Side-chain changes in a minibinder designed against UreE

The starting design was a helical minibinder of 92 residues, modelled with its second and third helices against the urease accessory protein UreE from Bacilli. All structures and binding effects described here came from computational prediction, and experiments might show something different.

Target sequence, possibly a single domain of the protein: MIVKEIIGNINSYPAAENKTQDWVSIENEALAKRVHHLNTAKNGEISVRLSPGKHLHVGDILAETDDTLVIVDVLPEDVLVIKPTSIHEMGVIAHELGNRHLPAQFIDDTMVVQYDYLIEHLLGHKEVSFERKQIKMPHPFRHIGHSHDH

Starting binder sequence: QRLSDLDQPLFQRVMRRLGPAAAGVRTDSELFIAIIDVLFAIFREWGAENGDASVAAKRAYDEKLVAIYHYLEANADLARRLAAEELRKQQQ

Predicted starting complex, target first:
Amino acid sequence: MIVKEIIGNINSYPAAENKTQDWVSIENEALAKRVHHLNTAKNGEISVRLSPGKHLHVGDILAETDDTLVIVDVLPEDVLVIKPTSIHEMGVIAHELGNRHLPAQFIDDTMVVQYDYLIEHLLGHKEVSFERKQIKMPHPFRHIGHSHDH
Amino acid sequence: QRLSDLDQPLFQRVMRRLGPAAAGVRTDSELFIAIIDVLFAIFREWGAENGDASVAAKRAYDEKLVAIYHYLEANADLARRLAAEELRKQQQ
Repeated sequence: MIVKEIIGNINSYPAAENKTQDWVSIENEALAKRVHHLNTAKNGEISVRLSPGKHLHVGDILAETDDTLVIVDVLPEDVLVIKPTSIHEMGVIAHELGNRHLPAQFIDDTMVVQYDYLIEHLLGHKEVSFERKQIKMPHPFRHIGHSHDH
Repeated sequence: QRLSDLDQPLFQRVMRRLGPAAAGVRTDSELFIAIIDVLFAIFREWGAENGDASVAAKRAYDEKLVAIYHYLEANADLARRLAAEELRKQQQ
């Protein structure tokens, strides 16, 4: 089956109440791709081919049958959850890690980065509170790549 | 961790960068932060030069940098001396 357009998102899809959910988990970084080849548990193989500049989001509905919805999920990934104790500390850490070109996401009062051994040691030496966790990120960490279409 | 086990060209590249970066460093924590900053800069430069490198190649390079970090962390006084020597050479 070939999917060129996303049907909707599970978070705002009324028909979901009447259908079995067939979740397909992919790497979070794969969300940024417009082309995917996915194996579903209940609906076979799916080829996704989105328009240039489009990408997937968690909860996106790829297909709908009479009985099922095929929905995008992400695998948990290894992250450092940085827990600054003040707005000042958050500002200092975010600026320093941003200067090192490290992609980050901000969730509530935390700054989240992908796990890296040297970052973990850096945070330890700066005596910044952090925790290493496996979590499903809401968005992919954006990377500066060499192959972006305009 | 033995010095001879490290990638020698990479270690020398790290030490050349660390000379200026560690100038005026007063504590071990400041030194280790400076070392980590140098390693990030080197990895970023390598990534720009090797944009098509496989995941395995990127991981192998990262492992070399981590090995250098471990060595320098375990040998902080030597790291300071080598960094000061490199800075003096560059200022001549």

On binder helix 2, F32, I33, I36 and L39 covered a helical stretch of the target comprising L118, H121, L122 and H125. Binder F40 lay against target R100 and I119, and binder D37 formed a salt bridge with that arginine. On binder helix 3, V66, Y69 and H70 gathered around target Y117, with Y69 also touching target L118 and H121 and hydrogen bonding to H125. Binder D62 sat near the similarly charged target D116. Each variant was built on the best design so far, called the template.

The change F32->H, in helix 2, was predicted to impair binding severely. The phenylalanine had rested against target H125, and with the smaller, more polar histidine the binder could not be placed reliably. Loss of nonpolar contact may have mattered in this template, but there was no dependable structure to confirm it.

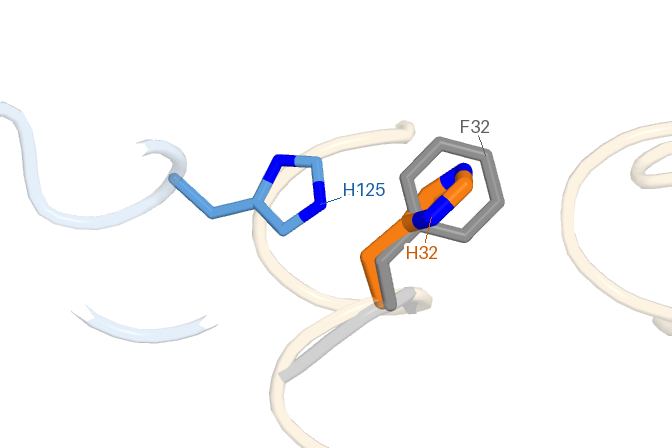
F32->H overlaid on the template's pose near target H125, with the old side chain in gray, the new one in orange and the target residue in blue. Only one of the repeated predictions is pictured each time, with dashes for its possible hydrogen bonds; the text follows the consensus of the predictions, so the two can differ.

With F40->L, further along helix 2, the modelled interaction became stronger. Leucine gave up the phenylalanine's contact with target R100, kept I119 and reached L118. A branched aliphatic side chain probably fitted these two aliphatic neighbours better than a broad, flat ring did. This variant became the template.

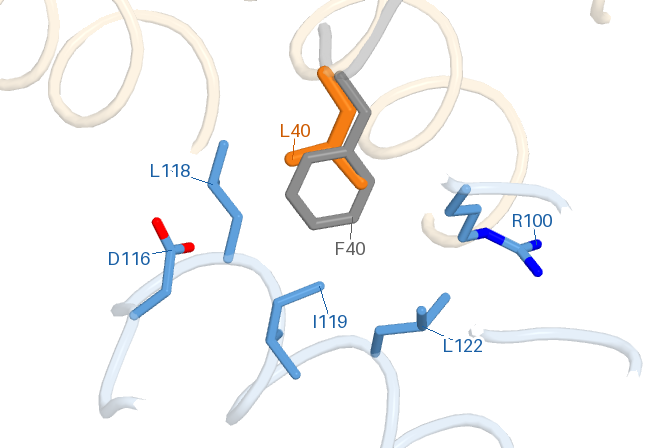
F40->L with target R100, D116, L118, I119 and L122.

I33->L made the modelled interaction much weaker and was not kept. The isoleucine, on helix 2, had been seated against target L122 and H125, whereas the variant had no trustworthy bound arrangement. Because the two side chains are alike in size and hydrophobicity, the result suggested that the position of the branch mattered here.

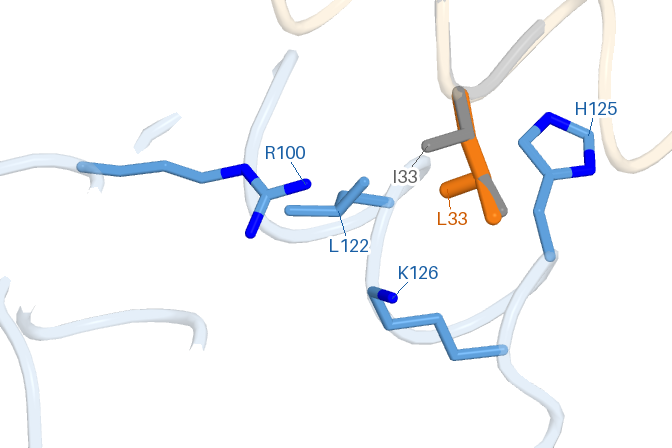
I33->L superimposed on the template's pose, with target R100, L122, H125 and K126.

One helical turn away, I36->V was predicted to be harmful. Isoleucine had spanned target L118, H121 and L122, while valine, shorter by one carbon, retained the leucines but lost H121. The extra reach seemed necessary to fill this part of the interface, and the template kept I36.

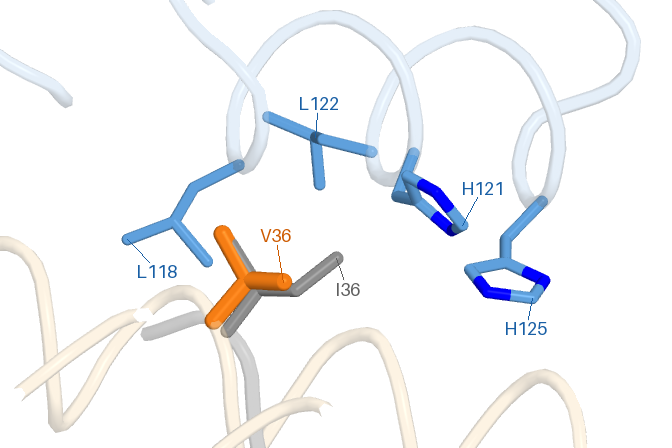
I36->V with target L118, H121, L122 and H125.

In helix 3, H70->K was predicted to improve binding. The histidine, hydrogen bonded to target Y117 in the starting model, only grazed it in the current template. Lysine lay more fully against the tyrosine, plausibly because its long, flexible hydrocarbon segment could follow the aromatic ring. K70 was carried forward alongside L40.

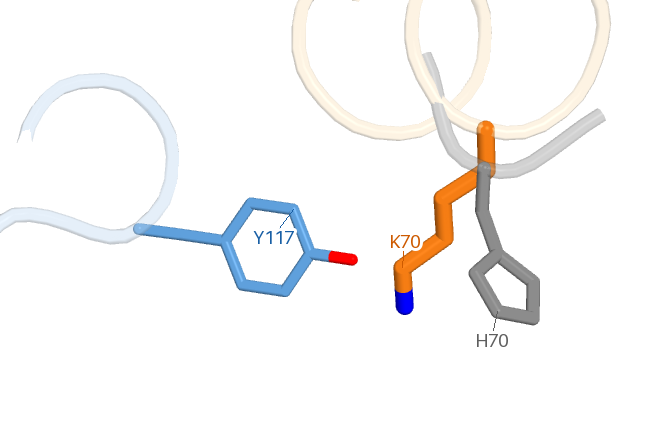
H70->K beside target Y117.

The modelled interaction weakened sharply with E73->D, also in helix 3. Glutamate had just brushed target H121 and H125, and the shorter aspartate made no lasting contact, although binder Y69 gained a hydrogen bond to target H121. Such light contacts did not explain so large an effect. Aspartate's lower preference for helices may have contributed, and E73 was retained.

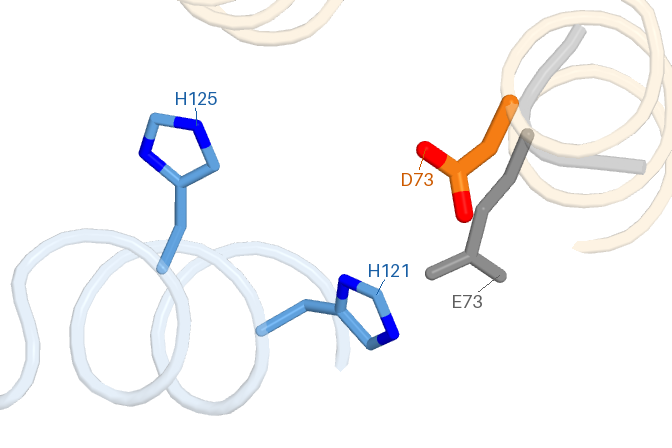
E73->D with target H121 and H125.

R44->T, in helix 2, was predicted to be harmless but brought no gain. Arginine had leaned on target H101, while threonine only skimmed R100 and H101. That contact apparently contributed little in this template, which stayed as it was.

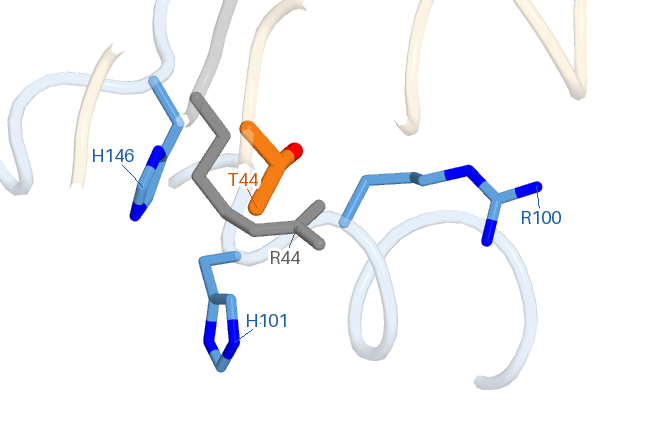
R44->T with target R100, H101 and H146.

V66->A was predicted to impair binding. In the template, this helix 3 valine touched both target Y117 and L118, but alanine reached only Y117. A lone methyl group probably left too much of this hydrophobic patch uncovered, and the change was dropped.

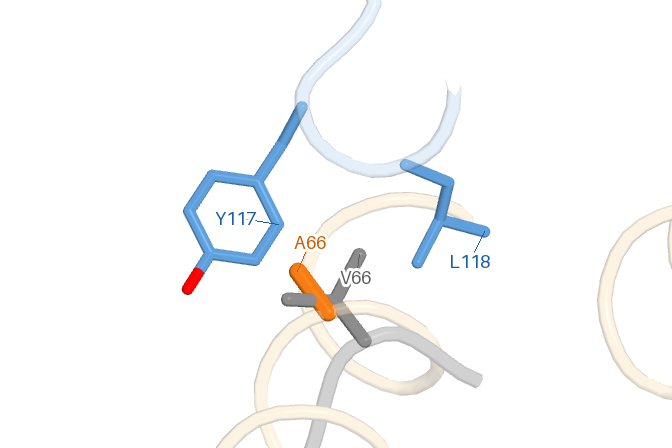
V66->A with target Y117 and L118.

At the same position, V66->E also weakened the modelled interaction. Glutamate, though longer than valine, likewise kept target Y117 and lost L118, and it brought a charge to a largely nonpolar surface. Together, the two variants suggested a need for compact hydrophobic bulk able to meet both residues. V66 remained in the template.

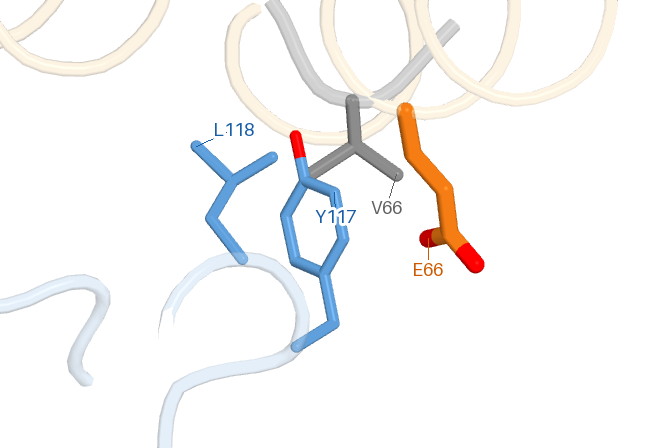
V66->E with target Y117 and L118.

R44->W left predicted binding about the same and was not adopted. Tryptophan rested on target H101 as arginine had. With charged, small polar and large aromatic side chains all faring similarly, binder position 44 appeared to be tolerant.

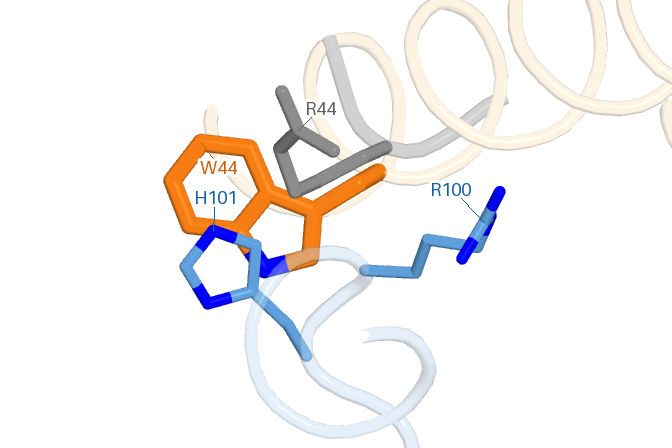
R44->W with target R100 and H101.

The helix 2 change F43->R was predicted to be helpful. Phenylalanine had made no consistent contact with the target, whereas arginine formed a salt bridge with target D116. Neighbouring binder R44 also gained a hydrogen bond to the backbone of target R100. The benefit probably came from giving the target aspartate a positive partner in place of an unused hydrophobic ring. R43 joined L40 and K70 in the template.

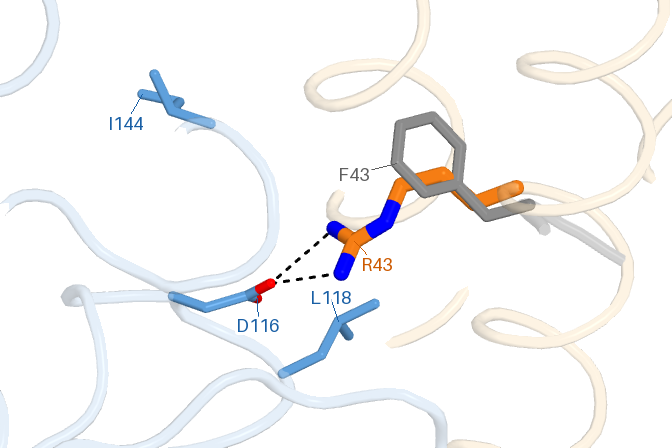
F43->R with target D116, L118 and I144.

With K58->R, in helix 3, the modelled interaction was essentially unchanged. Lysine had no stable partner on the target, and arginine only grazed H150 at the end of the target chain. The change preserved the charge and seemed to add little else, so the template kept K58.

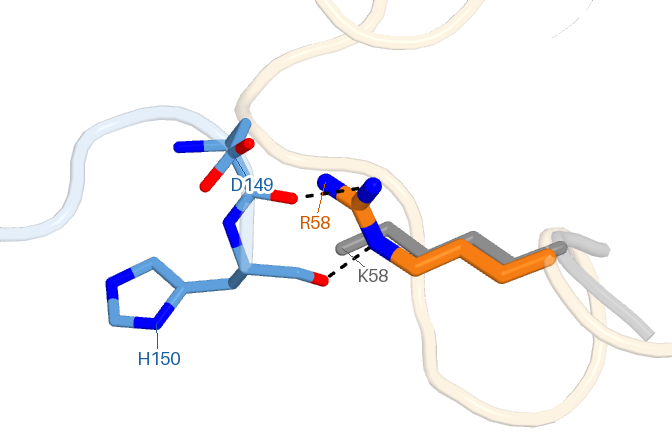
K58->R with target D149 and H150.

L87->Y, in helix 4, was predicted to be neutral. Neither leucine nor tyrosine made sustained contact with the target, consistent with a position outside the binding surface. The change was not carried forward.

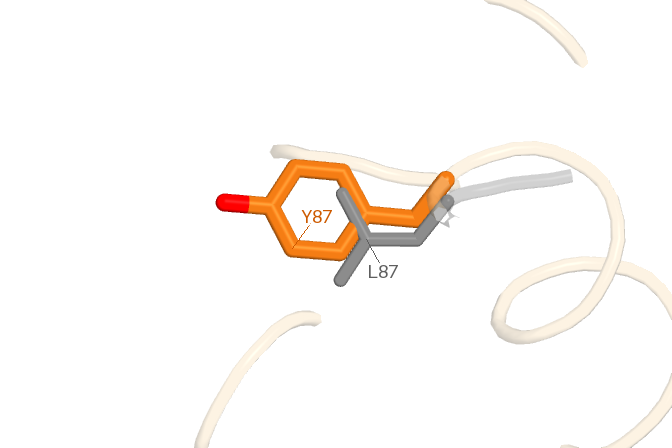
L87->Y, with no target residue near enough to be drawn.

Back in helix 2, L39->R was predicted to be very harmful. Leucine had sat against target L118, and with arginine no reliable complex emerged. Target L118 was also surrounded by binder I36, L40 and Y69, so the change probably forced a long, charged side chain into a hydrophobic cluster, where shedding its water would be costly. L39 was retained.

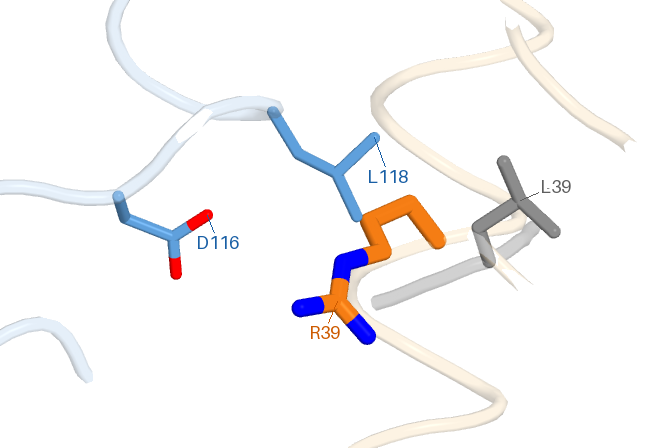
L39->R overlaid on the template's pose, with target D116 and L118.

F32->H, made this time on the template carrying L40, R43 and K70, had no appreciable effect on predicted binding. Histidine lay against target H125 as phenylalanine had and added a hydrogen bond to it, but the change was not adopted. The contrast with its severe effect on the starting design suggested that an interface better supported elsewhere could accommodate it. No variant showed which of the intervening changes allowed this.

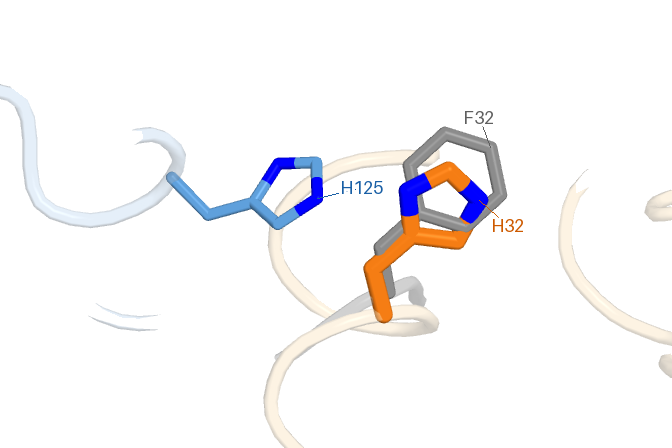
F32->H beside target H125.

The best design overall was the template carrying F40->L + F43->R + H70->K. It was predicted to bind far better than the starting design, and its interface was modelled with confidence.

Final binder sequence: QRLSDLDQPLFQRVMRRLGPAAAGVRTDSELFIAIIDVLLAIRREWGAENGDASVAAKRAYDEKLVAIYKYLEANADLARRLAAEELRKQQQ

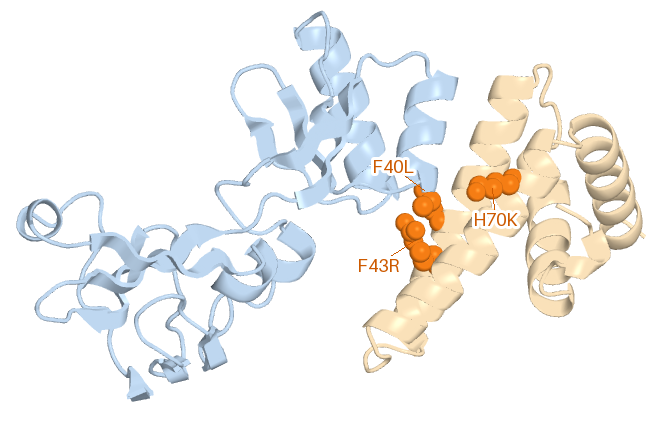
The whole final complex, with the target in pale blue, the binder in pale orange and the side chains changed by F40->L + F43->R + H70->K as orange spheres.

For this target, the predictions favored a closely fitted hydrophobic face over the helix running from target Y117 to H125. On binder helix 2, that meant isoleucine at 33 and 36 and leucine at 39 and 40, together covering target L118, I119 and L122. On binder helix 3, it meant valine at 66 and lysine at 70 against target Y117, with glutamate retained at 73. Binder Y69 made broad contact with the same target helix, although it was never varied. Beside this core, the favored design paired opposite charges, binder R43 with target D116 and the unvaried binder D37 with target R100.

The predictions argued against a charged side chain at binder position 39 or 66, shorter ones at 36, 66 or 73, and even the shift in branching from isoleucine to leucine at 33. Phenylalanine was the safer choice at 32, where tolerance of histidine depended on the rest of the design, while positions 44, 58 and 87 accepted the changes tried without predicted gain or loss.